# Minibinder variants against a Corynebacterium DUF488 family protein

This site on a Corynebacterium DUF488 family protein poses a problem of mixed chemistry. Its helices and loops place small and nonpolar side chains among charged ones, so a binder has to cover surface while paying for every polar group it takes out of water.

Target sequence: MSLENRVTNPDGSITAVPVASYPVRRHEILLFRVFDVRGEQGGEGTARPAAFSVLADRLWPRGISKEDLQPDLWEKQLCPSKELREEFHDGLSFDEFSQRYRSELDQRAANGELADAMTTLSKAAGQGNIALLFAGKDTEHTHARVLAQWLVEAVSADADS

Starting binder, 75 residues: MKFEIDESVFDTEEAKKAYKEIRKILKEIAEKYPDKEGALARLYFRMVALIRRGVTDLEKLKKELEKRFERVLKQ

Structure prediction before any mutation:
Amino acid sequence: MSLENRVTNPDGSITAVPVASYPVRRHEILLFRVFDVRGEQGGEGTARPAAFSVLADRLWPRGISKEDLQPDLWEKQLCPSKELREEFHDGLSFDEFSQRYRSELDQRAANGELADAMTTLSKAAGQGNIALLFAGKDTEHTHARVLAQWLVEAVSADADS
Amino acid sequence: MKFEIDESVFDTEEAKKAYKEIRKILKEIAEKYPDKEGALARLYFRMVALIRRGVTDLEKLKKELEKRFERVLKQ
């Protein structure tokens, strides 16, 4: 079984392999590094998943054109604050980062700041898969896993009934 | 209450009716447990997602709500 970020299908097409997946009823929230879902030669969607795509980074990924990525949603309020991201970069543990990031998401949700994004994501979760896209190299200690788990709790009836 | 969505996201009158009842319950809980506002916001969006997927049976929704809220209180 291949653990590569991309696989070549028997018909010659290329499929991106998610870093992780999280069940949401009959669908999934899938984590991809942005580099695995972009076109290889200037914007072709060769490995682009059939999913509602969310750019889960506050900053646009370096070296990727808007035509190469084309996320369906880029809501910076779903991302860690600039301050928290800097603390994590400066050595805050992933466990402490994760607790604080979940708290940021909870507070924004409680304040109504996520209403439009969550309306969109709730609809998308009922219609198909959601792809969370992130640029960081560390696929285990990534804020995208924290966001995925938070979204599962917020949009899924089947994740842990 | 600040965690409120536009009712137009619900396609049917049954879903809108179910949403209104669940929202009323969550507002009452939020008044009693202001220290749980974040966890209640997650529960709110979970209940909205259930209703949008067609779960409009109020007893089923209340059971899910109570189950999830009990876990919130035990943490």

All structures and outcomes here are computed predictions, untested by experiment. Each round makes one binder mutation in the parent, the best design so far, and is judged against that parent.

1. Logged glutamate 37 to alanine. Predicted affinity for the target: greatly improved. In the binder's second helix, Glu37 lies against target Ala110, which Ala37 only grazes. Binder Ile5 also gains contact with target Ala115, and binder Phe45 with target Trp150. Removing a carboxylate from beside a nonpolar residue probably lowers the cost of shedding water. This variant becomes the parent.

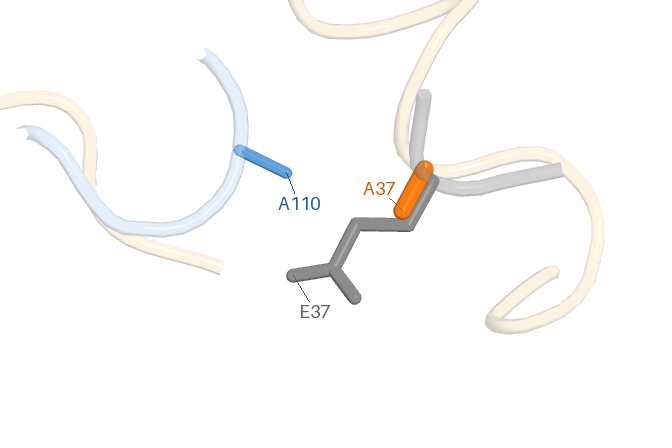
Glutamate 37 to alanine beside target Ala110, with the old side chain gray, the new one orange and the target blue. Only one of the repeated predictions is pictured each time, with dashes for its possible hydrogen bonds; some don't hold up in repeat predictions, and the text doesn't count them.

2. Summary line: arginine 42 to tyrosine and predicted binding. Direction: sharply downward. Arg42, in the second helix, forms salt bridges with target Asp106 and Glu153 and rests on Trp150, although the target's like-charged Arg102 is nearby. The variant cannot be placed reliably, plausibly because neutral tyrosine cannot replace those charge pairs. Arg42 stays.

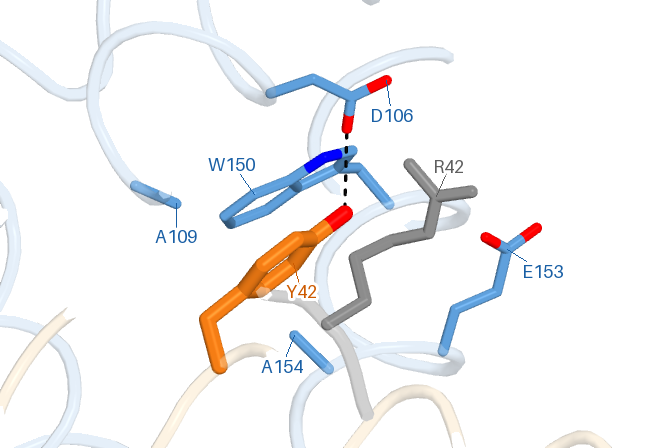
Arginine 42 to tyrosine, with target Asp106, Trp150 and Glu153.

3. The methionine 1 to phenylalanine substitution greatly reduces predicted affinity. Met1 begins the binder's N-terminal loop and touches target Ala110. With Phe1, no dependable binding arrangement emerges. A rigid ring may fit less readily than a flexible chain, but this contact hardly explains so large a loss. Met1 stays.

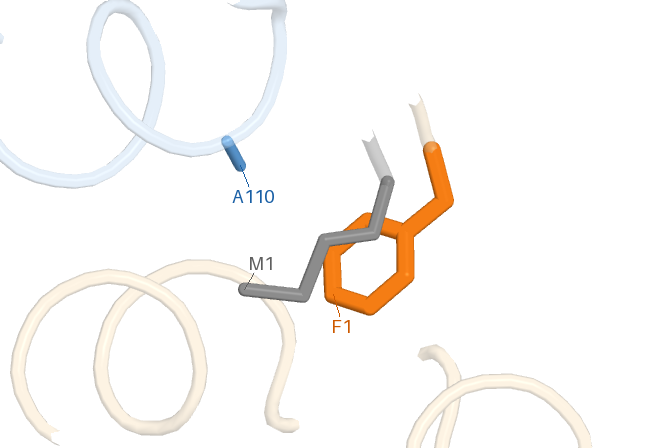
Methionine 1 to phenylalanine, with target Ala110.

4. Logged arginine 52 to leucine. Modelled affinity: improved. From the second helix, Arg52 hydrogen-bonds to the backbone of target Thr119 and lies against Lys123. Leu52 gives up that bond and sits against target Ser122 and Lys123. Binder Phe45 trades target Trp150 and Ala154 for Ala115, and binder Arg53 stops packing against target Arg25. Removing a positive charge beside a lysine may outweigh these losses. Leu52 is carried forward.

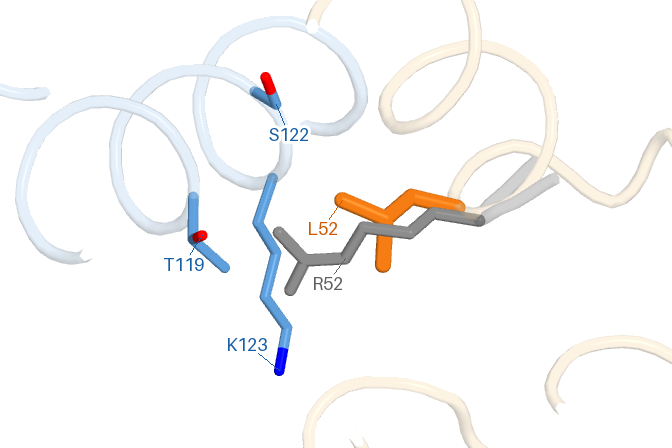
Arginine 52 to leucine, with target Thr119, Ser122 and Lys123.

5. Summary line: alanine 37 to aspartate and computed binding. Direction: downward. Asp37 presses on target Ala110 where alanine only brushes it, and binder Arg53 again meets target Arg25. Both acids tried at position 37 trail alanine, suggesting that a carboxylate costs more here than its contact returns. The parent keeps Ala37.

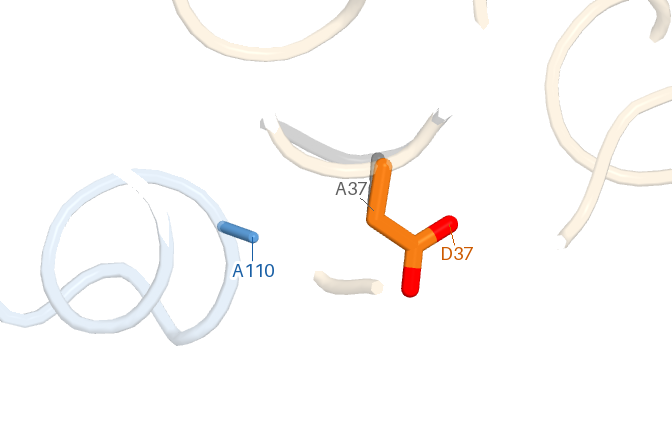
Alanine 37 to aspartate, with target Ala110.

6. The arginine 42 to tyrosine substitution, now in the parent carrying Leu52, greatly reduces predicted affinity. It removes the side chain that pairs with target Asp106 and Glu153 and leans on Trp150, and the binder's placement again becomes uncertain. An aromatic ring apparently cannot stand in for the charge in either background. Arg42 stays.

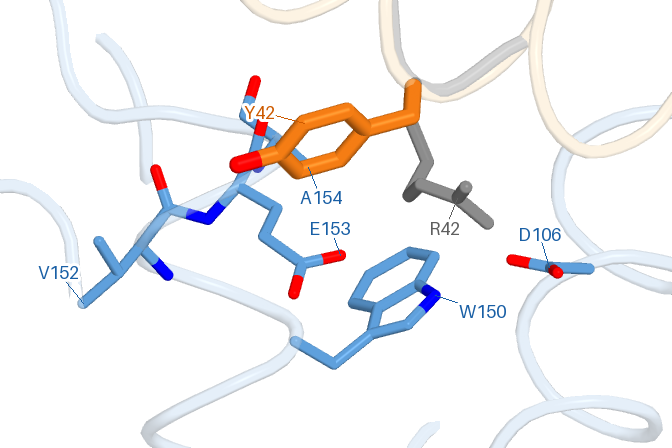
Arginine 42 to tyrosine, overlaid on the parent's pose, with target Asp106, Trp150 and Glu153.

7. Logged glutamate 4 to proline. Expected affinity: improved. Glu4, in the N-terminal loop, only skims target Ala115, whereas Pro4 settles against both Gly112 and Ala115. Binder Arg46 adds a hydrogen bond to the backbone of target Glu153. Proline's compact nonpolar ring likely suits these small residues, and it may also stiffen the loop. Pro4 joins the parent.

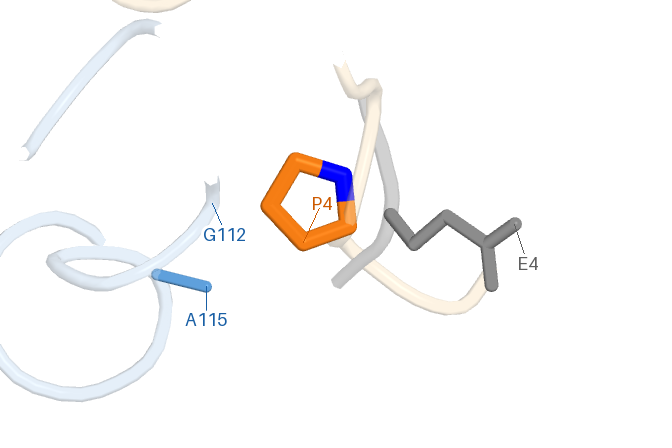
Glutamate 4 to proline, with target Gly112 and Ala115.

8. Summary line: arginine 71 to isoleucine and predicted binding. Direction: essentially none. Neither side chain makes lasting contact with the target from this position in the third helix, which probably explains why losing the charge matters so little. The parent is unchanged.

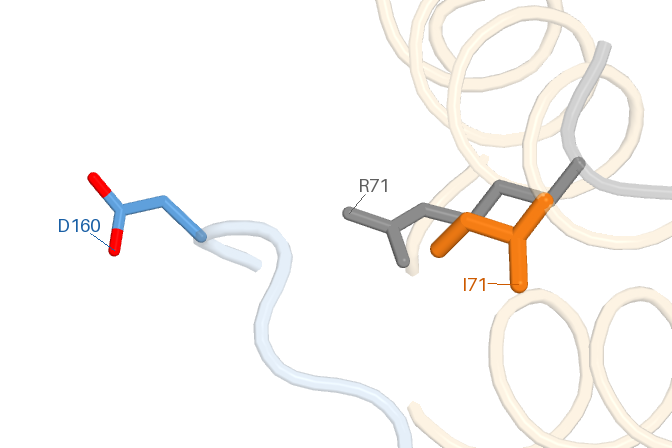
Arginine 71 to isoleucine, with target Asp160.

9. The isoleucine 5 to lysine substitution greatly reduces modelled affinity. Ile5, in the N-terminal loop, covers target Ala115, but Lys5 finds no stable partner, and neighbouring Pro4 loses target Gly112. New contacts from binder Val9 to target Lys123 and binder Phe45 to target Ala154 do not compensate. The loop seems to need a nonpolar anchor. Ile5 stays.

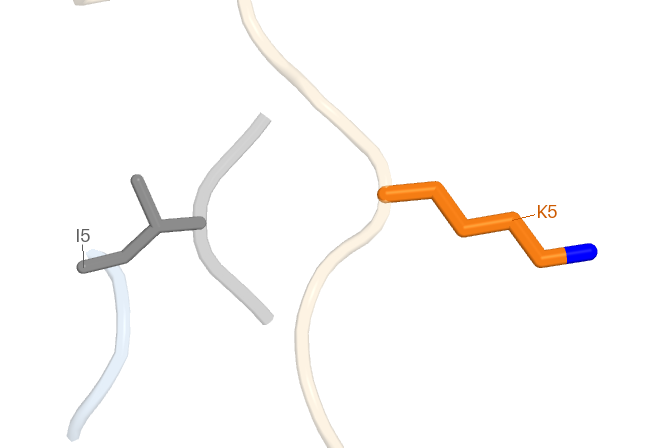
Isoleucine 5 to lysine, with the parent overlaid on the variant's pose and no target residue near enough to draw.

10. Logged valine 9 to leucine. Predicted affinity: roughly maintained. Loop residue Val9 lightly brushes target Thr119 and Lys123, while the longer Leu9 rests on Thr119. A little extra nonpolar contact appears to be worth little here. The parent keeps Val9.

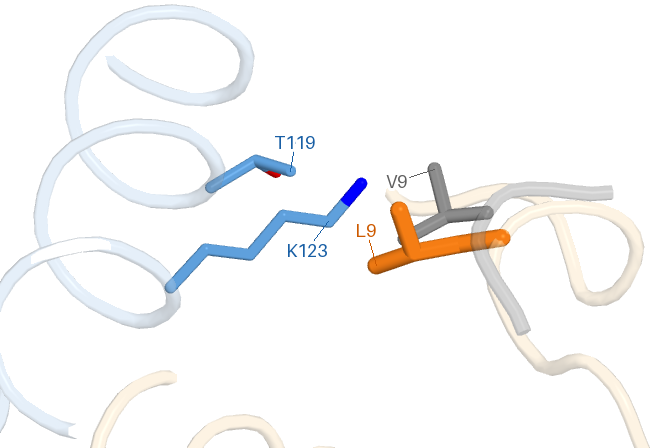
Valine 9 to leucine, with target Thr119 and Lys123.

11. Summary line: isoleucine 5 to glutamate and computed binding. Direction: sharply downward. Glu5 loses isoleucine's contact with target Ala115 and holds no other, and binder Pro4 again leaves target Gly112. Since opposite charges fare alike, the likely cause is the loss of hydrophobic packing that also holds the adjacent residue in place. Ile5 stays.

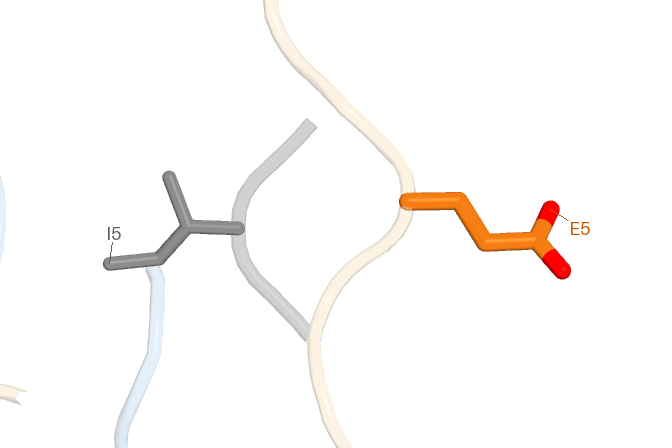
Isoleucine 5 to glutamate, with the parent overlaid on the variant's pose and no target residue near enough to draw.

12. The alanine 49 to valine substitution reduces predicted affinity. Ala49, in the second helix, meets target Val155, and Val49 reaches Ser122 and Ala157 as well. Binder Phe45 exchanges target Ala115 for Ala154, and binder Arg53 gains a hydrogen bond to the backbone of target Ala125. Despite the added contacts, the branched side chain may crowd the interface, and valine generally suits helices less well than alanine. Ala49 stays.

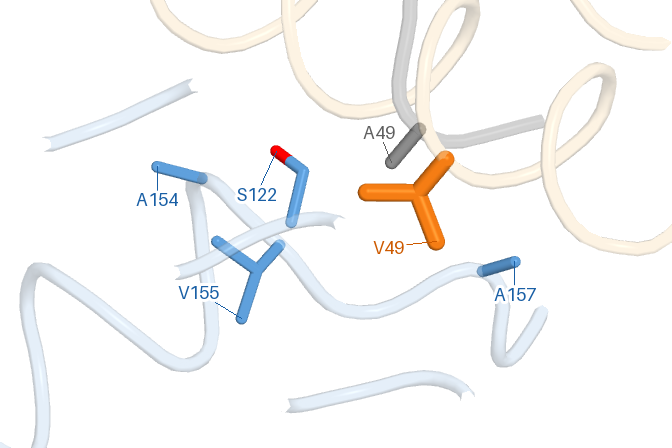
Alanine 49 to valine, with target Ser122, Val155 and Ala157.

13. Logged lysine 67 to aspartate. Modelled affinity: roughly maintained. Lys67, in the third helix, hydrogen-bonds to the backbone of target Ser161 in the starting design but has no persistent contact in the parent. Asp67 has none either, so the charge reversal is probably felt mostly by solvent. The parent is unchanged.

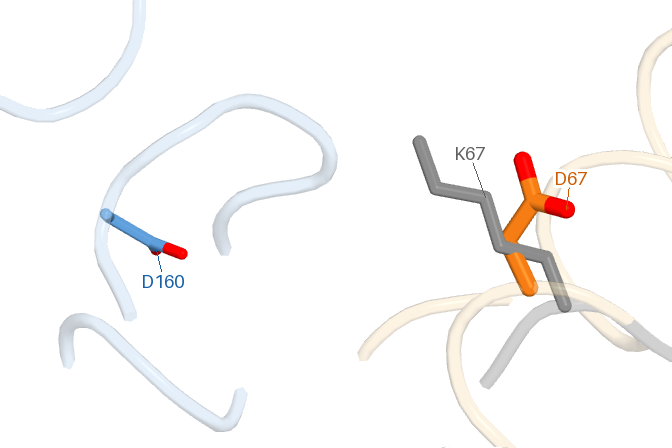
Lysine 67 to aspartate, with target Asp160.

14. Summary line: valine 9 to tryptophan and expected binding. Direction: downward. Trp9 lies against target Asp116 and Thr119, replacing valine's glancing contacts with Thr119 and Lys123. Given that leucine is tolerated, the much larger ring may strain the loop or screen the target's aspartate from water. Val9 stays.

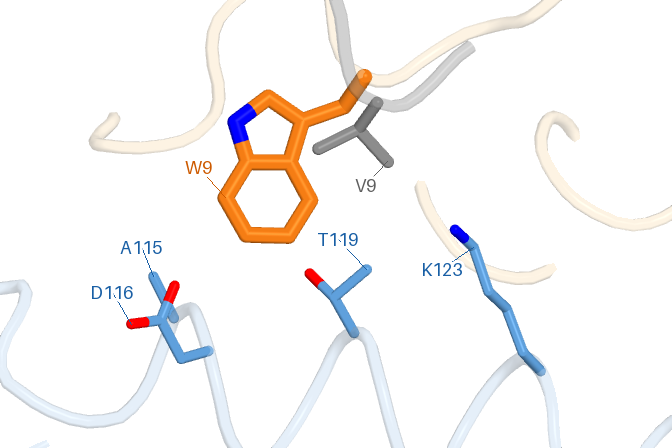
Valine 9 to tryptophan, with target Asp116, Thr119 and Lys123.

15. The arginine 42 to glutamate substitution greatly reduces predicted affinity. The salt bridges to target Asp106 and Glu153 and the contact with Trp150 disappear, and the binder shifts. Glu42 instead pairs with target Arg145 and hydrogen-bonds to Tyr22, while binder Arg46 loses its bond to the backbone of target Glu153. Repulsion from the target's acids plausibly drives the move. Arg42 stays.

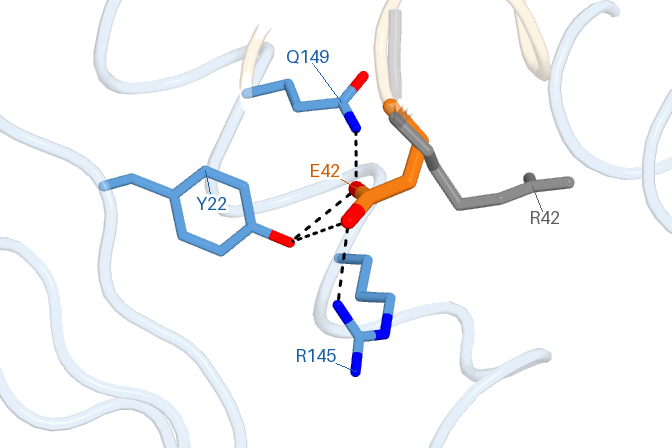
Arginine 42 to glutamate, with the parent overlaid on the variant's pose beside target Tyr22, Arg145 and Gln149.

16. Logged phenylalanine 45 to aspartate. Computed affinity: greatly worsened. From the second helix, Phe45 covers target Ala109, Ala115 and Met118. The variant has no trustworthy placement, probably because a short, charged side chain can neither fill this hydrophobic patch nor stay hydrated in it. Phe45 stays.

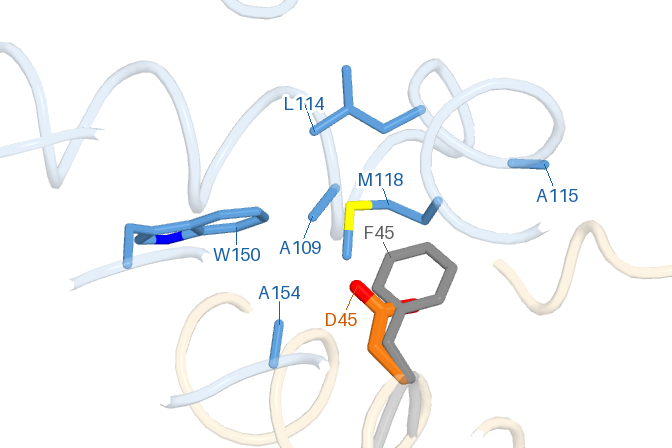
Phenylalanine 45 to aspartate, overlaid on the parent's pose, with target Ala109, Ala115 and Met118.

The best design combines glutamate 37 to alanine, arginine 52 to leucine and glutamate 4 to proline. It is predicted to bind far better than the start, and its interface is modelled with confidence.

Final sequence: MKFPIDESVFDTEEAKKAYKEIRKILKEIAEKYPDKAGALARLYFRMVALILRGVTDLEKLKKELEKRFERVLKQ

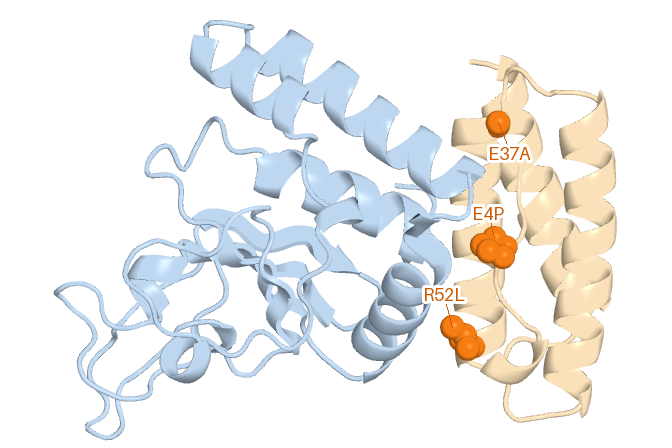
The whole final complex, with the target pale blue, the binder pale orange and the side chains that differ from the start as orange spheres.

The predictions favor an interface carried by the binder's second helix and N-terminal loop. On the helix, they favor arginine at 42 for target Asp106 and Glu153, and a large hydrophobic side chain, here phenylalanine, at 45 for the patch around target Met118. Alanine is preferred at 37 and 49, and leucine over arginine at 52. Binder Arg46 supplies hydrogen bonds to the target's backbone, though no mutation tests it. In the loop, the preferred residues are methionine at 1, with proline at 4 and isoleucine at 5 against target Ala115.

The predictions disfavor acids at binder positions 37 and 45, either charge at 5, tyrosine or glutamate at 42, phenylalanine at 1, tryptophan at 9 and valine at 49. The changes tried at 67 and 71 make little difference. Overall, they favor nonpolar side chains sized to the target's nonpolar surface, with positive charge where the target offers acids to pair with it.